Engineer: The target is ribonuclease VapC from Spartobacteria: MAILVDTGALELLRRRSKRIETLAVRYFPPVICSHVAAEFLYGQALAKVSATAAMTAREFLESFEILQPGIQTSSIYARLRVELKERGVTLPDPDYWIAAHAIEERLPLATTDRHFEMISELDLHLLKP

The starting design is a 74-residue minibinder: MKVTLLKVIDLFKLEDGKKPYQLVYLLVEINGEEKSYLIKITKKDGKYKVEISKNKDALKFTYEDGKLKVKAIN

The two are predicted to dock like this:
């Protein structure tokens, strides 16, 4: 069993928040996708953290399996984006990729982002930030 | 293969027998390269089960006498 975590949920785990403890243990292991890793690293670079802090952040990300998109992931992404567009809804682009990975791998998704409620086929575990 | 345990950080730990699990972040050095893992340790019926976040680098993790140990399989 595994659980996909987005950037918000990843930050909760990094800070040892009790909010994610039950999910991280029950559905061990937590996994991420490349888009979450990129968002996390972008935040580190934007804040101009020290070289030591940047290295620590990278090491933390590398403790996870990191899902890579392929043609099936891309197909699900396209379907989701069309379906939501037909309802007048546009999400941030990483959210479509995160959802596509969760659907492709049949994983529950732990997130702090209410945008994912728009995608009813997700097994969604919404956490408070 | 030379394996050295560099850092152990308890993310969620056993609280004097109140919880049957522990989640740990590890930093390991394998032949001069640093790698990191998440480890879940579960205690059931006096025995420990150890699960890892990813299956790489031919490593075996065990939990004995309150200590997490790591070694190369080959």
């Amino acid at each position: 069993m595994a659980i996909l975590v987005d950037t918000g949920a990843l930050e909760l785990l990094r800070r040892r928040s009790k909010r994610i403890e039950t999910l991280a243990v029950r559905y061990f292991p937590p996994v991420i996708c490349s888009h979450v890793a990129a968002e996390f690293l972008y935040g580190q670079a934007l804040a101009k953290v020290s070289a030591t802090a940047a290295m620590t952040a990278r090491e933390f990300l590398e403790s996870f399996e990191i899902l890579q998109p392929g043609i099936q992931t891309s197909s699900i992404y396209a379907r989701l984006r069309v379906e939501l567009k037909e309802r007048g809804v546009t999400l941030p682009d990483p959210d479509y990729w995160i959802a596509a990975h969760a659907i492709e791998e049949r994983l529950p998704l732990a997130t702090t982002d209410r945008h994912f409620e728009m995608i009813s086929e997700l097994d969604l575990h919404l956490l408070k930030p | 293969m030379k394996v050295t345990l560099l850092k152990v950080i308890d993310l969620f730990k056993l609280e004097d027998g109140k919880k049957p699990y522990q989640l740990v972040y590890l930093l390991v050095e394998i032949n001069g390269e640093e790698k990191s893992y998440l480890i879940k340790i579960t205690k059931k019926d006096g025995k420990y089960k150890v699960e890892i976040s990813k299956n790489k680098d031919a490593l075996k993790f065990t939990y004995e006498d309150g200590k997490l140990k790591v070694k190369a399989i080959n």

How does it sit?

Analyst: Its strands lie across target helices and loops. Binder F12 and Y21 meet the region around target E21, binder L23, L38 and K40 gather around target F28, and binder S36, S53 and K54 hydrogen-bond to the target backbone between E59 and S63. All structures and binding effects here are predicted, not measured.

Engineer: The first step is S36Q. The serine, in strand 3, hydrogen-bonds to the backbone of target E59 and S63. What happens?

Analyst: Predicted binding is reduced. Glutamine rests against target E59, E62 and S63 but makes neither bond, probably because it reaches too far.

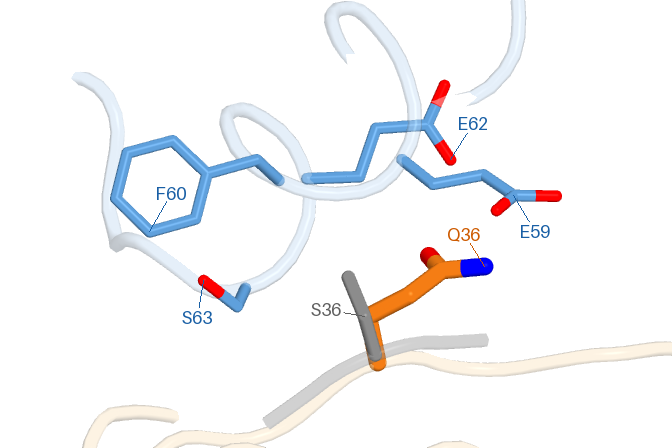
S36Q, with the old side chain gray, the new one orange, and target E59, F60, E62 and S63 blue. Here and below, any dashes link polar atoms that lie close in one sampled model; some don't hold up in repeat predictions, and the text doesn't count them.

Engineer: What about S36T with Y37K, whose tyrosine only grazes target S63?

Analyst: The pair is expected to hurt. Threonine touches target E59 without serine's bonds, the lysine stays marginal, and two polar links to target E21 disappear. Neither replacement can be blamed alone.

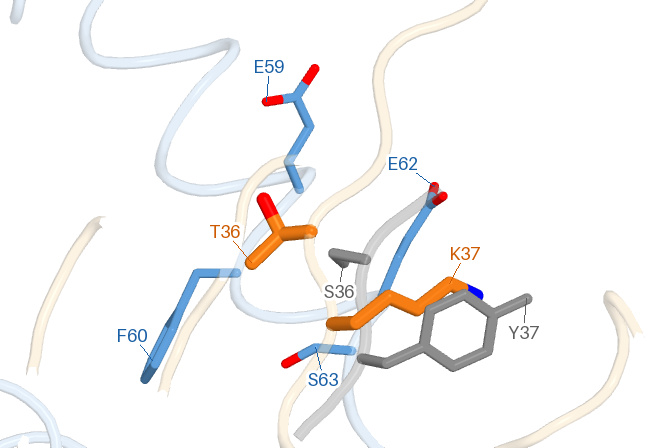
S36T and Y37K beside target E59, F60, E62 and S63.

Engineer: Binder L38, also in strand 3, nestles against target F28, P30 and F64. How does L38H fare?

Analyst: It gives a predicted loss. Histidine keeps those neighbours and adds a hydrogen bond to target S63, but a polar ring may be costly to bury in this hydrophobic patch.

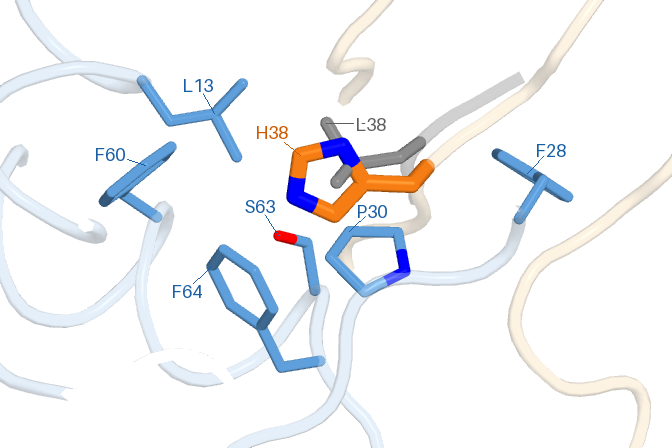
L38H among target F28, P30, S63 and F64.

Engineer: In a binder loop, S53 hydrogen-bonds to the backbone of target S63. What does S53V do?

Analyst: The predicted effect is strongly negative, and the binder can no longer be placed reliably. Valine has no hydroxyl, which suggests that the bond helps anchor the complex.

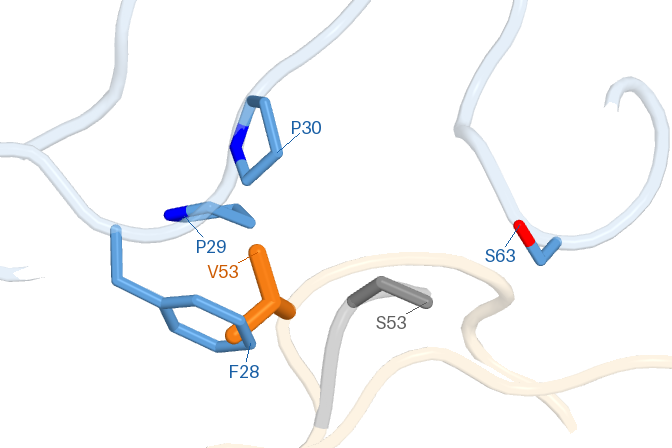
S53V overlaid on the earlier pose, near target F28, P29, P30 and S63.

Engineer: And L11Y, where the strand 1 leucine touches target L13?

Analyst: Predicted binding is essentially unchanged. Tyrosine also reaches target R16 and F60, without evident benefit, so the starting design remains the incumbent.

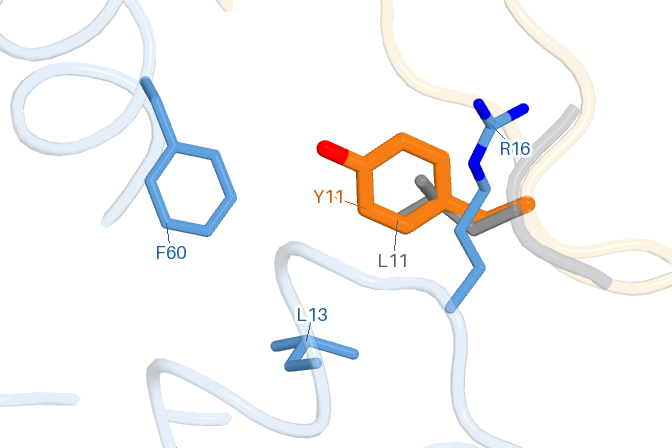
L11Y with target L13, R16 and F60.

Engineer: Back at the leucine facing target F28, P30 and F64, what about L38W?

Analyst: It is computed to be unfavorable. Tryptophan gains target L13 and F60 and a bond to S63, but leaves P30, and several contacts elsewhere lapse. Its bulk may shift the binder's seating.

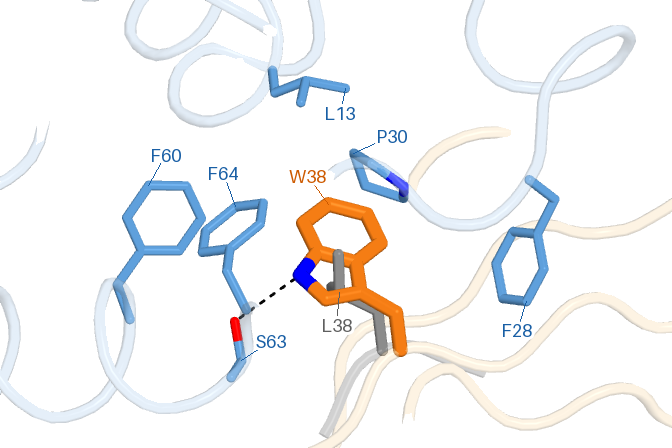
L38W amid target L13, F28, P30, F60, S63 and F64.

Engineer: Next come F12L and I52S. The phenylalanine in strand 1 spans target L13, R16, S17 and E21, while the isoleucine in strand 4 just brushes target F28.

Analyst: Together they reduce predicted binding. Leucine retains only target R16, the serine stays peripheral, and binder K19 and Y21 release target E21. Losing the broad ring is a plausible cause, though it isn't isolated.

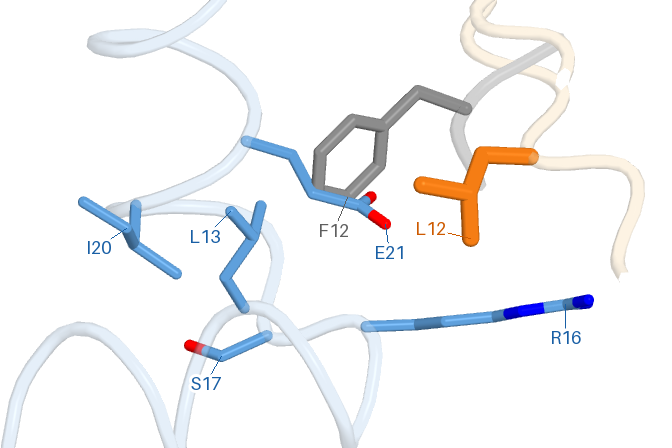
F12L facing target L13, R16, S17 and E21.

Engineer: How about S36K, replacing the serine bonded to target E59 and S63?

Analyst: The predicted loss is large. Lysine forms a salt bridge with target E62 but, like glutamine and threonine, forfeits both backbone bonds. An exposed charge pair apparently cannot replace that close fit.

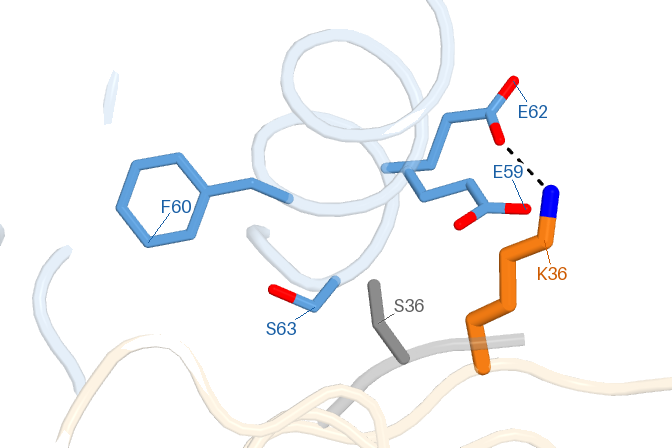
S36K near target E59, F60, E62 and S63.

Engineer: K19E and K54E reverse two loop charges. Binder K19 pairs with target E21 and lies near target K18. Binder K54 bonds to the backbone of target E62 and leans on target S63 and F64. The result?

Analyst: Predicted binding is sharply reduced. Binder E19 finds no lasting partner, and binder E54 sits near target E65. Lost bonds and charge repulsion could both contribute.

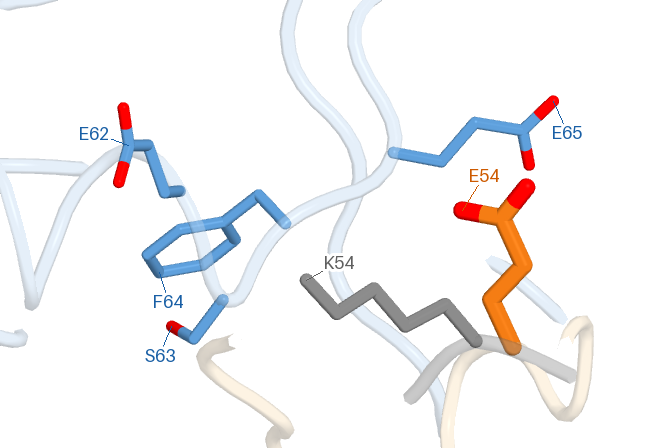
K54E alongside target E62, S63, F64 and E65.

Engineer: What of F12Y with S53D, changing the ring on target L13 and the serine bonded to target S63?

Analyst: They are expected to hurt badly. No dependable pose emerges, so contacts cannot explain it. The earlier valine result makes losing S53 a suspect, but doesn't clear the tyrosine.

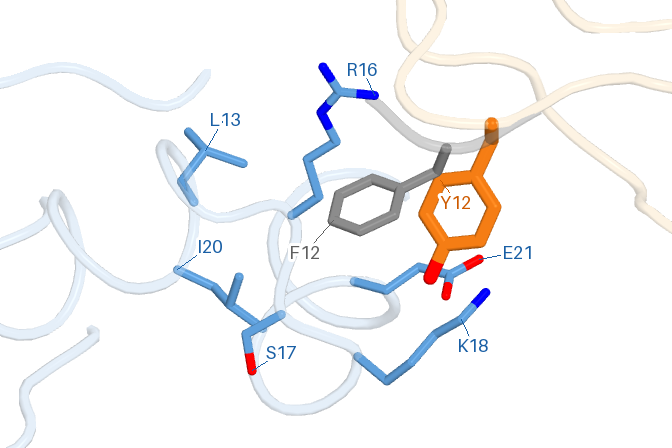
F12Y overlaid on the earlier pose, near target L13, R16, S17 and E21.

Engineer: Binder E51, in strand 4, lies against target F28. Does E51A matter?

Analyst: The predicted effect is about neutral. Alanine still touches that ring, so the carboxylate seems dispensable. The incumbent stays.

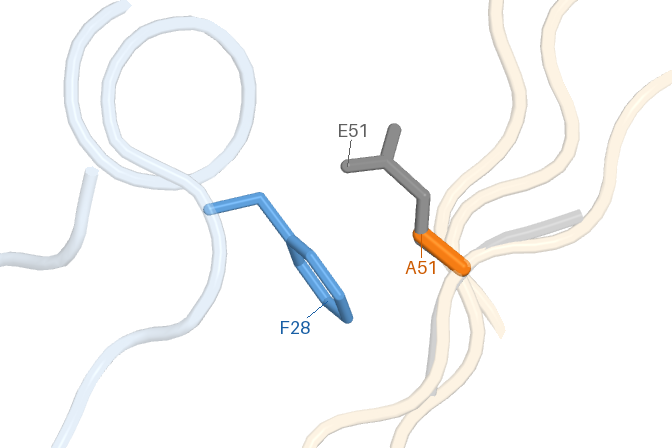
E51A next to target F28.

Engineer: Suppose F12I accompanies L38Q, at the positions facing target L13 and F28 respectively.

Analyst: That is computed to be unfavorable. Isoleucine holds only target R16, and glutamine gives up target P30 while bonding to target S63. Both plausibly weaken hydrophobic packing, in unknown shares.

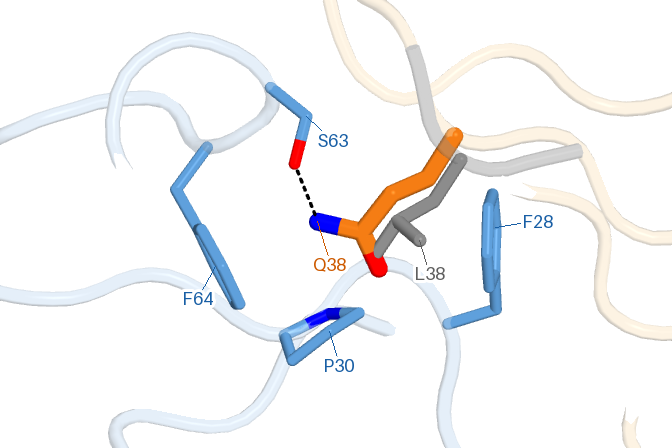
L38Q with target F28, P30, S63 and F64.

Engineer: And K54S alone, removing the lysine that lies along target E62, S63 and F64?

Analyst: The predicted effect is negative. Serine makes no persistent target contact, probably being too short to reach the backbone that lysine bonds to.

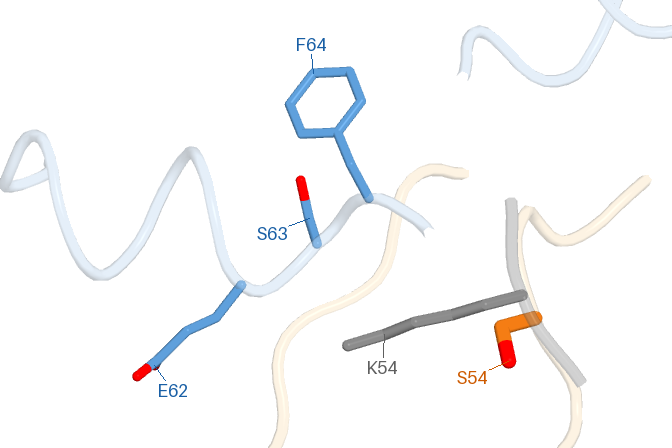
K54S beside target E62, S63 and F64.

Engineer: In strand 1, binder D10 uses its backbone to hydrogen-bond with target R16. What follows from D10Y?

Analyst: Predicted binding is improved, and this becomes the incumbent. The same bond persists, so the contacts don't explain the gain. Tyrosine suits a strand better than aspartate does, which might steady the binder.

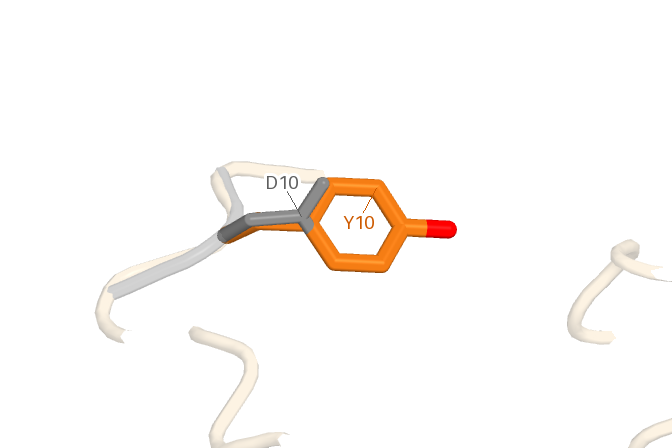
D10Y, with no target residue near enough to draw.

Engineer: With Y10 carried forward, the next step combines L38Q and K54R. The leucine meets target F28, P30 and F64, and the lysine bonds to target E62 and touches target S63.

Analyst: That brings a large predicted loss. Glutamine again trades target P30 for a bond to S63, while arginine keeps the backbone bond but leaves target S63. Poorer packing at both sites may add up.

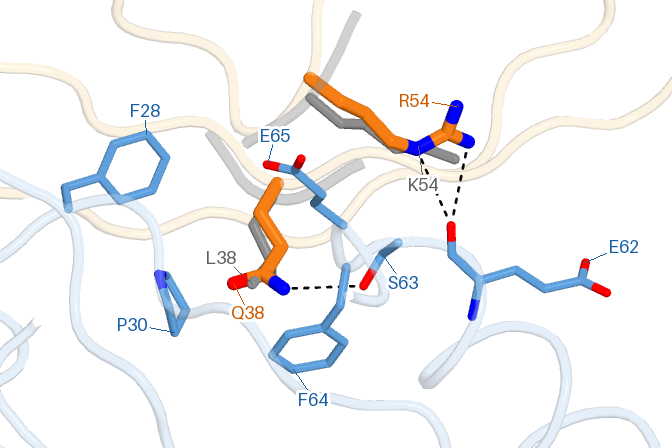
L38Q and K54R near target F28, P30, E62, S63 and F64.

Engineer: What about Y25I with I39L? The tyrosine in strand 2 covers target E59, F60 and S63, and the isoleucine in strand 3 hardly reaches target F28.

Analyst: The pair is expected to help, and both are kept. Binder I25 exchanges target E59 for M55 while retaining F60 and S63, and binder L39 stays marginal. A better hydrophobic match at position 25 is plausible, but neither replacement is tested alone.

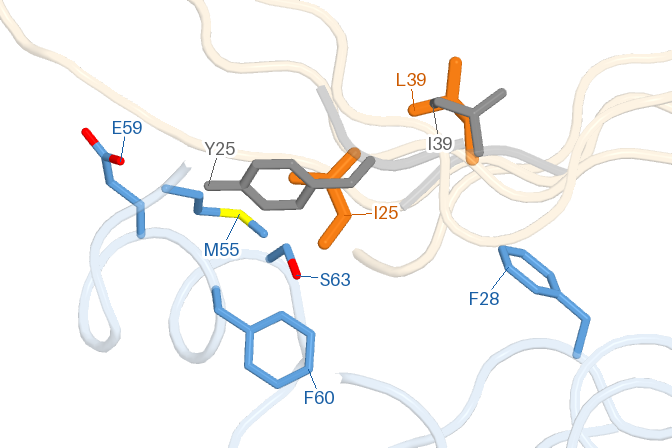
Y25I and I39L with target F28, M55, E59, F60 and S63.

Engineer: Which design is best overall?

Analyst: The one carrying D10Y, Y25I and I39L, with a confidently modelled interface and a large predicted gain over the start: MKVTLLKVIYLFKLEDGKKPYQLVILLVEINGEEKSYLLKITKKDGKYKVEISKNKDALKFTYEDGKLKVKAIN

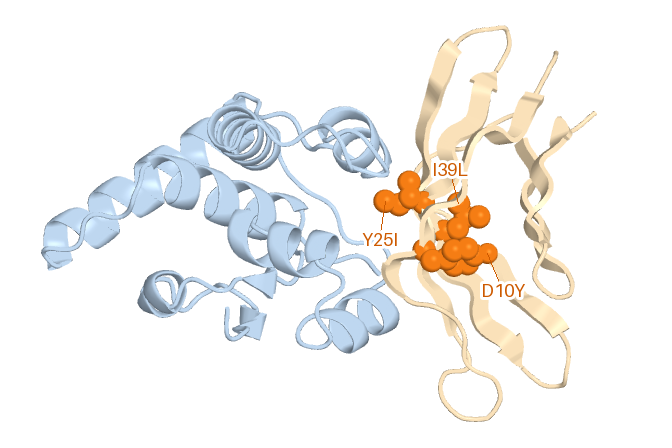
The final complex, with the target pale blue, the binder pale orange, and the side chains changed by D10Y, Y25I and I39L as orange spheres.

Engineer: So what does this target want from a binder?

Analyst: The predictions favor hydrogen bonds to its backbone at E59, E62 and S63, supplied by small serines at binder positions 36 and 53 and a long lysine at 54. They also favor well-fitted hydrophobic groups: leucine at 38 against target F28, P30 and F64 and, judging from paired replacements, phenylalanine at 12 against target L13 and isoleucine at 25 against target M55 and F60, accompanied by leucine at 39. Tyrosine is preferred to aspartate at 10, while 11 tolerates tyrosine and 51 alanine. They disfavor enlarging either serine, shortening 54, putting polar or bulky groups at 38, and making 19 and 54 acidic together. An added hydrogen bond or salt bridge is not expected to pay here when it disturbs the existing fit.